Researcher: A glutamate juts from a helix beside a patch of small alanines on our target, a heavy-metal-associated domain-containing protein from Dialister. The binder is a nanobody, numbered sequentially along its chain rather than by an antibody scheme.

The target sequence is MDYQRVSIKGMGCENCEKKIRAAFEALPGVKEVTASHETGVAEVFLEAGVPEKTEGMYEKALSGIEGYEVTGVEE

The starting nanobody is QLQLVESGGGLVQAGGSMRLSCAASGSISDSLFGWHRQAPGKQRELVAAIYDDILIYDDSVKGRFTISRDNTKNTVYLQMNSLKVEDTAVYYCARRRRIGGEVYKYWGQGTQVTVSS

In silico complex, binder last:
């Protein structure tokens, strides 16, 4: 299962989780997203054959919703 | 029944405005809608998205483009102001919907937007 772990500063509540999921789910090639304000991590599951996204791509996705910053991406 | 029909594209001079529409057959209130664009030789990129009261914009269009929806007409709009030649692309409407735990994605056929200098 191909997914990336995206660390996010500013995700402090369940409504923040909803915003993060919406922002990432809108990206091309994203199958599903989980987000947890308790850990500050979103798990992004990619469709088969989709290349891993860069930290900059995730930060760009979040730029439209105020108050969040990507602090890291792990595979 | 869940087909998406884009309209409103065409030719416009730089600095001009244009409104795109994406009509869906059925209620749109539980779906994520996105406008994407693809210029020749480039990858399709997200321009704007709307889900519930959440609005998402790419930095390159922030302040110039507005995404909105009308639930009574089951239509999503993209208002494009202060258009630049760089906005030239085919614009696609996309819908993401979850039914019974399964995620379904729908794309329109695309509408050409051409911005001339």
């Amino acid at each position: 299962m191909d997914y990336q772990r995206v660390s996010i500063k500013g995700m402090g509540c369940e409504n923040c989780e909803k915003k993060i999921r919406a922002a990432f789910e809108a990206l091309p090639g994203v199958k599903e997203v989980t987000a947890s304000h308790e850990t500050g991590v979103a798990e992004v599951f990619l469709e088969a054959g989709v290349p891993e996204k860069t930290e900059g791509m995730y930060e760009k996705a979040l730029s439209g919703i105020e108050g969040y910053e990507v602090t890291g991406v792990e595979e | 029944q869940l087909q998406l029909v884009e309209s409103g594209g065409g030719l416009v001079q730089a600095g001009g405005s244009m409104r795109l529409s994406c009509a869906a057959s059925g209620s749109i209130s539980d779906s994520l809608f996105g406008w994407h664009r693809q210029a020749p030789g480039k990858q399709r990129e997200l321009v704007a998205a709307i889900y519930d009261d959440i609005l998402i914009y790419d930095d390159s269009v922030k302040g110039r483009f507005t995404i909105s929806r009308d639930n009574t007409k089951n239509t999503v709009y993209l208002q494009m102001n202060s258009l630049k030649v760089e906005d030239t692309a085919v614009y696609y409407c996309a819908r993401r919907r979850r039914i019974g735990g399964e995620v379904y994605k729908y794309w329109g056929q695309g509408t050409q937007v051409t911005v001339s200098s």

What do the comparisons rest on?

Modeller: Structures and outcomes alike are computed, not measured, and reflect how a structure prediction model rates each variant's interface. Each candidate is built on and compared with the baseline, the best design so far.

Researcher: What happens with I54Y/D58Q, both in CDR2?

Modeller: Predicted binding is much weaker. In the baseline, I54 lies against target K18, K19 and A22, while D58 forms a salt bridge with target K60. The mutations add bulk at one contact and remove charge at the other, but no reliable pose emerges to show which matters.

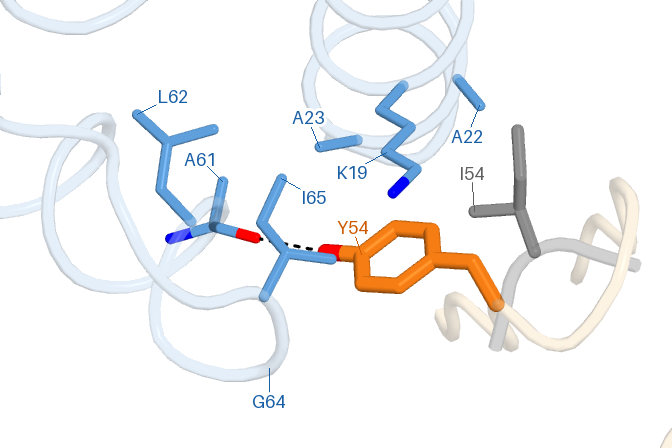
I54Y near target K19, A22 and I65, with the old side chain gray, the new one orange and target residues blue. Only one of the repeated predictions is pictured each time, with dashes for its possible hydrogen bonds; the text follows the consensus of the predictions, so the two can differ.

Researcher: And I56V/K105M, in CDR2 and CDR3?

Modeller: It scores far below the baseline. I56 covers target A22 and A23, and K105 bonds to the target's V30 backbone and pairs with its E47. Valine has less reach and methionine has no charge. Either could contribute, since the complex cannot be modelled confidently.

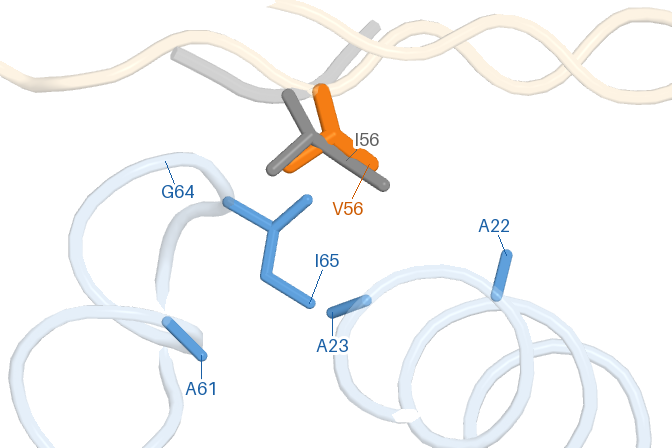
I56V beside target A22, A23 and I65.

Researcher: What about I56M alone?

Modeller: That is computed to be strongly unfavorable here. Methionine is still hydrophobic, as suits the target's alanines, but it is longer and more flexible. With the pose uncertain, contacts cannot explain the drop.

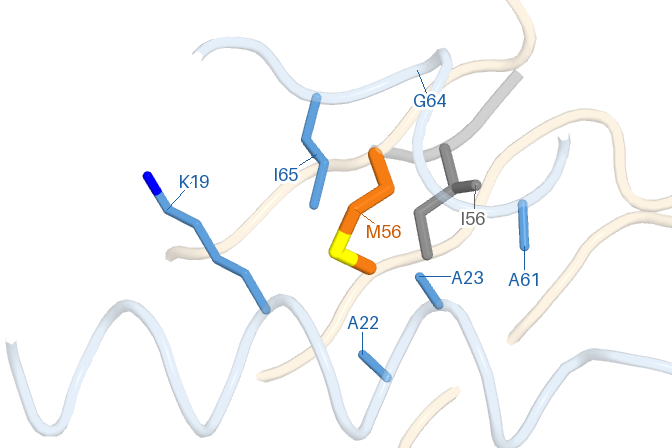
I56M near target A22, A23 and G64.

Researcher: How does L32H in CDR1 fare?

Modeller: It is predicted to weaken binding sharply. L32 rests on target A22 and A26, whose methyl groups probably suit leucine better than a polar ring. The histidine variant has no dependable placement.

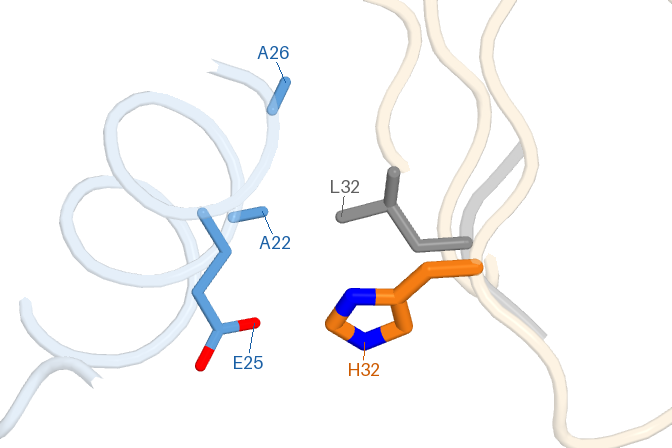
L32H beside target A22, E25 and A26.

Researcher: What does Y51K/D52Q in CDR2 do?

Modeller: It scores above the starting design and becomes the baseline. Y51 leans on target K18 and A22; K51 keeps the A22 contact and adds a salt bridge to target E25, that helix glutamate. Q52 gives up D52's bridge to target K18 and finds no stable partner. Meanwhile, binder L32 gains contact with E25, and binder R96 loses its bridge to it. The new charge pair plausibly helps, though neither mutation is isolated.

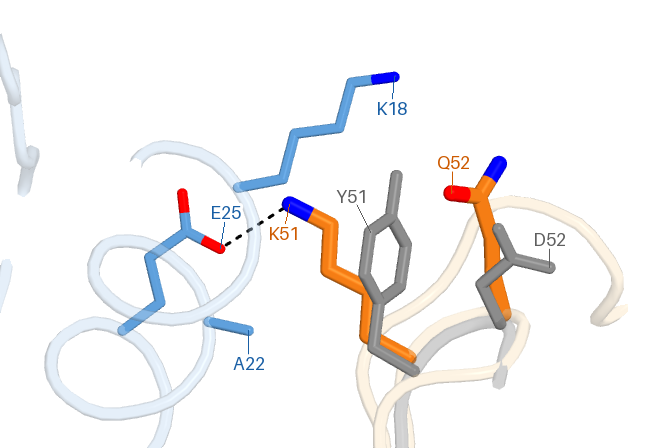
Y51K/D52Q with target K18, A22 and E25.

Researcher: From there, what about L32I/Y57M, in CDR1 and CDR2?

Modeller: The pair is predicted to be very harmful. L32 touches target A22, E25 and A26, whereas I32 keeps only E25, perhaps because branching nearer the backbone fits this spot poorly. M57 makes a backbone-to-backbone hydrogen bond with target G64, which Y57 only grazes, but that apparently does not compensate.

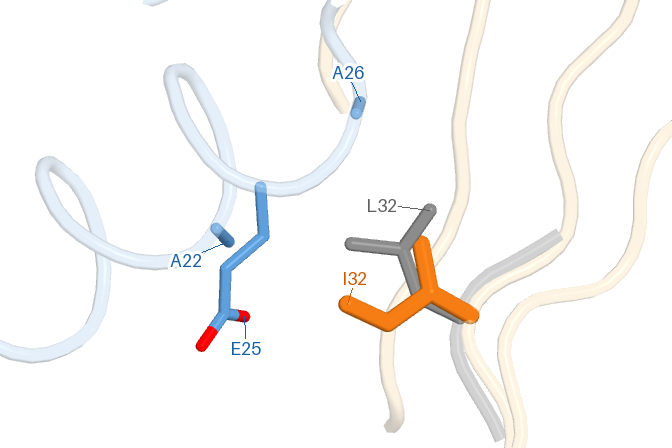
L32I beside target A22, E25 and A26.

Researcher: And D58N on its own?

Modeller: Predicted binding is weaker. Asparagine is about the size of aspartate but neutral, and the salt bridge to target K60 fades to a glancing touch. The likely cost is losing an interaction with nothing to replace it.

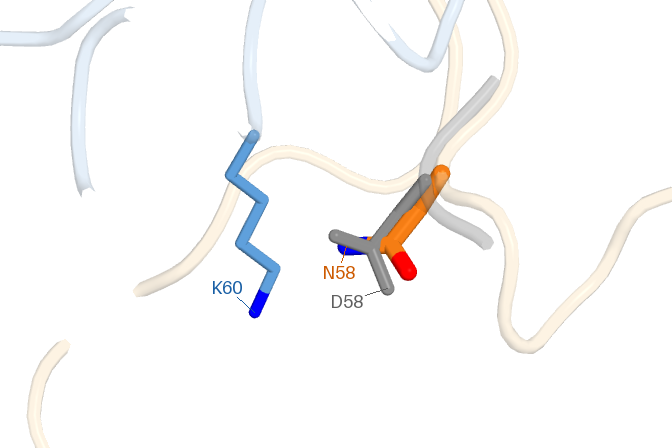
D58N beside target K60.

Researcher: How about I54D/R96K, in CDR2 and CDR3?

Modeller: This candidate scores far below the baseline, with no trustworthy pose. Aspartate puts a charge where I54 provides nonpolar packing. R96 lies against target E25, bonds to the target backbone at V30 and K31, and pairs with target E32. Lysine keeps the charge but may be unable to sustain that network without arginine's broad, branched tip.

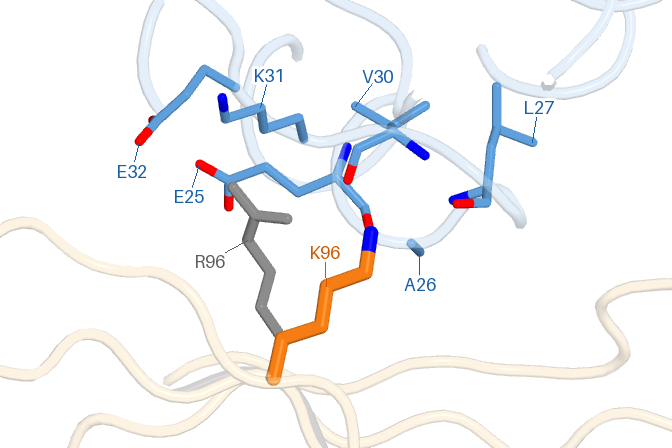
R96K laid onto the earlier design's pose, near target E25, V30, K31 and E32.

Researcher: What comes of L32M/R96Q?

Modeller: It is computed to be highly unfavorable. Methionine changes the shape offered to target A22, E25 and A26, and glutamine lacks the charge R96 uses at target E32. The binder's placement is unresolved, so both remain suspects.

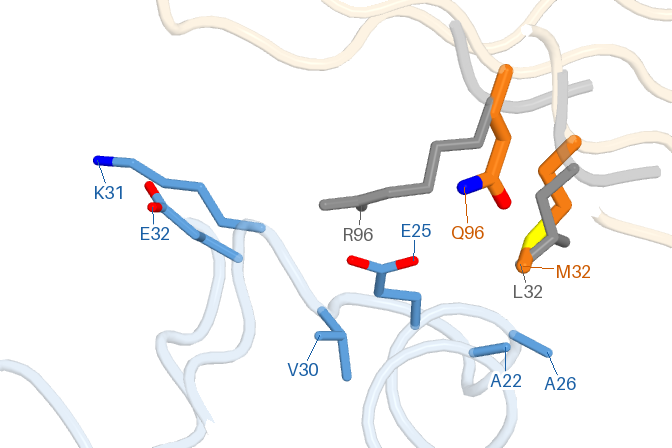
L32M/R96Q with target A22, E25, A26 and E32.

Researcher: And D58Y/K105M?

Modeller: It is predicted to strengthen binding, and both mutations join the baseline. Y58 trades the bridge to target K60 for packing against target A61 and G64, plus a hydrogen bond to the A61 backbone. Such small residues plausibly leave room for a ring. M105 gives up the lysine's contacts with target V30 and E47.

Elsewhere, binder I56 reaches target I65, R96 switches its salt bridge from target E32 to E25, and R98 in CDR3 bonds to the target's K31 backbone. Framework L46 leaves target A26. Credit belongs to the pair, even though the tyrosine makes the visible new contacts.

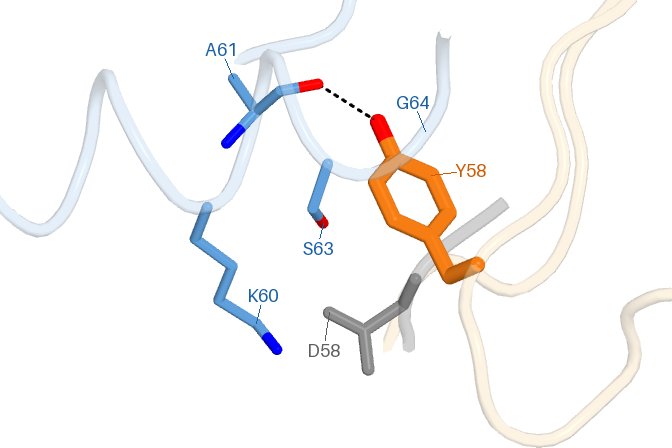
D58Y near target K60, A61 and G64.

Researcher: What about Y58A/G101L, the latter in CDR3?

Modeller: That is predicted to be harmful. A58 loses the ring's contacts, and L101 finds no lasting partner where glycine brushes target K31. Binder I56 also stops packing against target I65, as does R98 against target E32. Removing the ring seems the likelier cause.

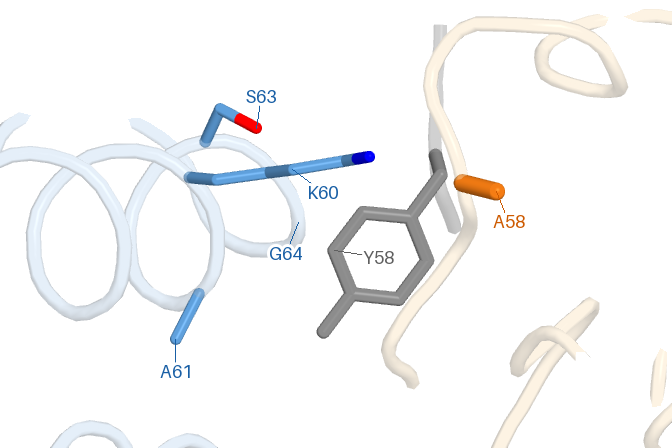
Y58A near target K60, A61 and G64.

Researcher: How does I56M fare on this baseline?

Modeller: Predicted binding is stronger, so M56 is carried forward. It keeps isoleucine's contacts with target A22, A23 and G64 but drops I65, and binder Y58 loses its hydrogen bond to target A61. Those changes do not explain the gain. The same mutation is strongly unfavorable in the starting design, so its effect appears to depend on the mutations adopted since.

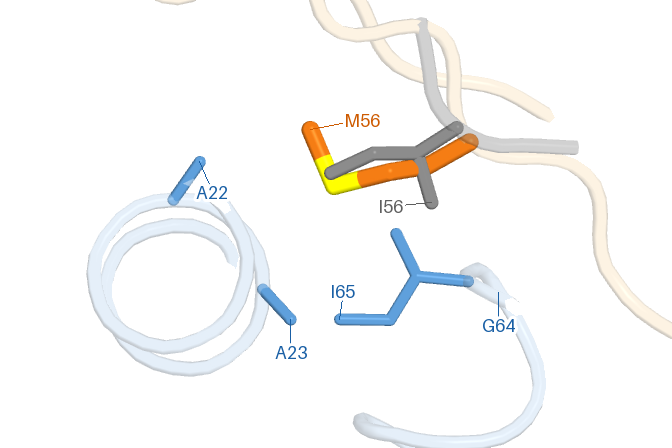
I56M with target A22, A23, G64 and I65.

Researcher: What does I54N/R98N do?

Modeller: It is predicted to weaken binding greatly. Asparagine is a polar substitute for I54's packing on target K18, K19 and A22. At binder position 98, it cannot reproduce arginine's salt bridge with target E32 and may fall short of the K31 backbone. No convincing pose is available to check either explanation.

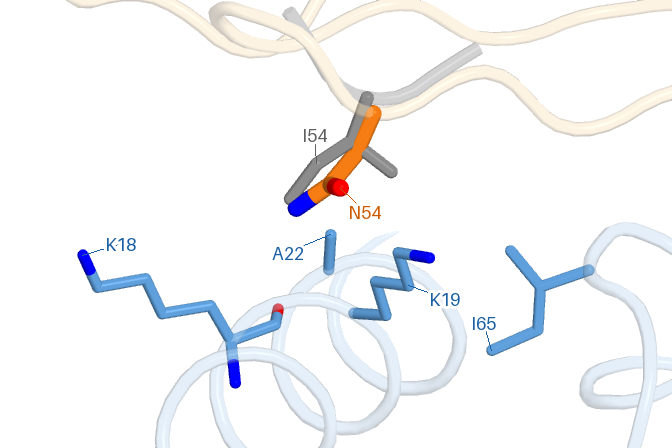
I54N laid onto the earlier design's pose, near target K18, K19 and A22.

Researcher: And Y58Q/G101L?

Modeller: The candidate scores far below the baseline. Q58 loses tyrosine's hold on target A61 and G64, and binder M56 also slips off G64. L101, like glycine, only skims target K31. This again suggests the ring matters, although both candidates that remove it also carry G101L.

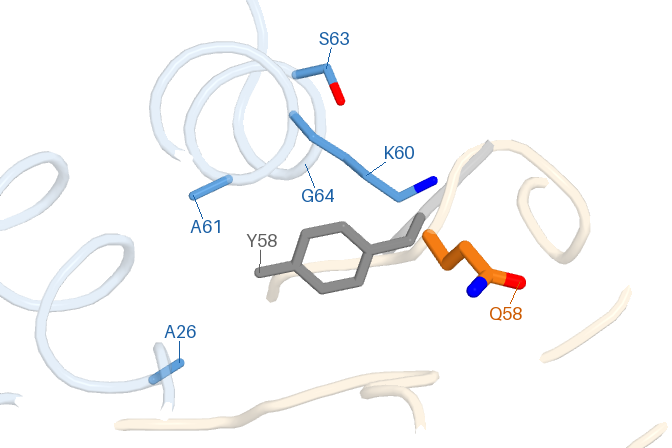
Y58Q near target A61, S63 and G64.

Researcher: What about K51F?

Modeller: Predicted binding is far weaker, and the pose becomes uncertain. Phenylalanine might cover target A22 as lysine does, but it cannot pair with target E25. The starting design tolerates tyrosine here, so the problem may be losing all polar character, or a greater reliance on the salt bridge in this baseline.

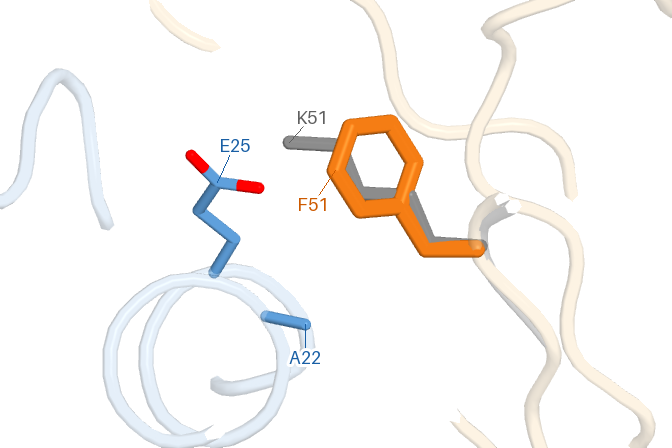
K51F laid onto the earlier design's pose, beside target A22 and E25.

Researcher: And L32Q/G101D?

Modeller: It is computed to be very unfavorable. Glutamine puts a polar amide where L32 meets target E25 and A26. Aspartate could in principle pair with target K31, but replacing glycine may also constrain the loop. Without a credible pose, these remain guesses.

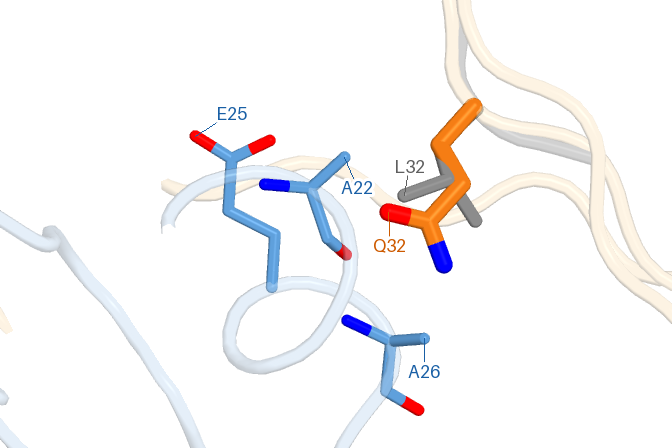
L32Q laid onto the earlier design's pose, near target A22, E25 and A26.

Researcher: Which design comes out best overall?

Modeller: The one carrying Y51K/D52Q/I56M/D58Y/K105M. It scores far above the start, and its interface is confidently predicted.

Its sequence is QLQLVESGGGLVQAGGSMRLSCAASGSISDSLFGWHRQAPGKQRELVAAIKQDILMYYDSVKGRFTISRDNTKNTVYLQMNSLKVEDTAVYYCARRRRIGGEVYMYWGQGTQVTVSS

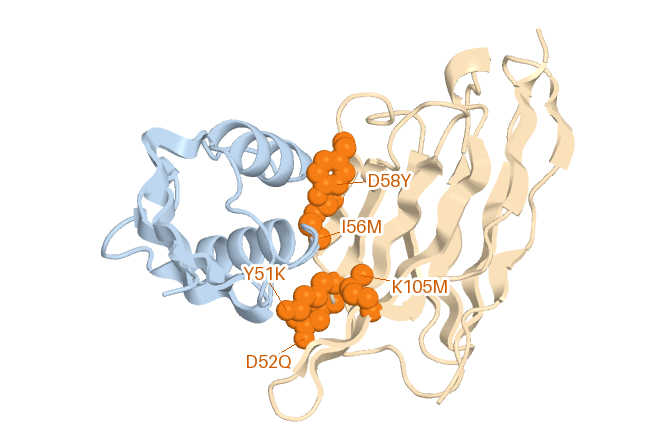
The final complex, with the target pale blue, the binder pale orange and side chains that differ from the start as orange spheres.

Researcher: So what does this target want from a binder?

Modeller: The predictions favor close nonpolar packing on its helices. That means leucine at binder position 32 against target E25 and A26, isoleucine at 54 against K18, K19 and A22, and tyrosine at 58 over A61 and G64. Methionine at 56 spans target A22, A23 and G64, but is favored only with the other adopted mutations present.

Beside that patch, they favor long, positive side chains: binder K51 and R96 at target E25, and R98 at target E32, with the arginines also bonding to the target backbone around K31. Framework K62 pairs with target E66, and binder Y57 adds a backbone bond to target G64. The starting salt bridges to target K18, E47 and K60 can be traded away.

The predictions argue against polar or reshaped replacements at binder positions 32 and 54, phenylalanine at 51, shortening either arginine, and leaving 58 without a partner. Much of that evidence comes from paired mutations, so the individual preferences remain inferences.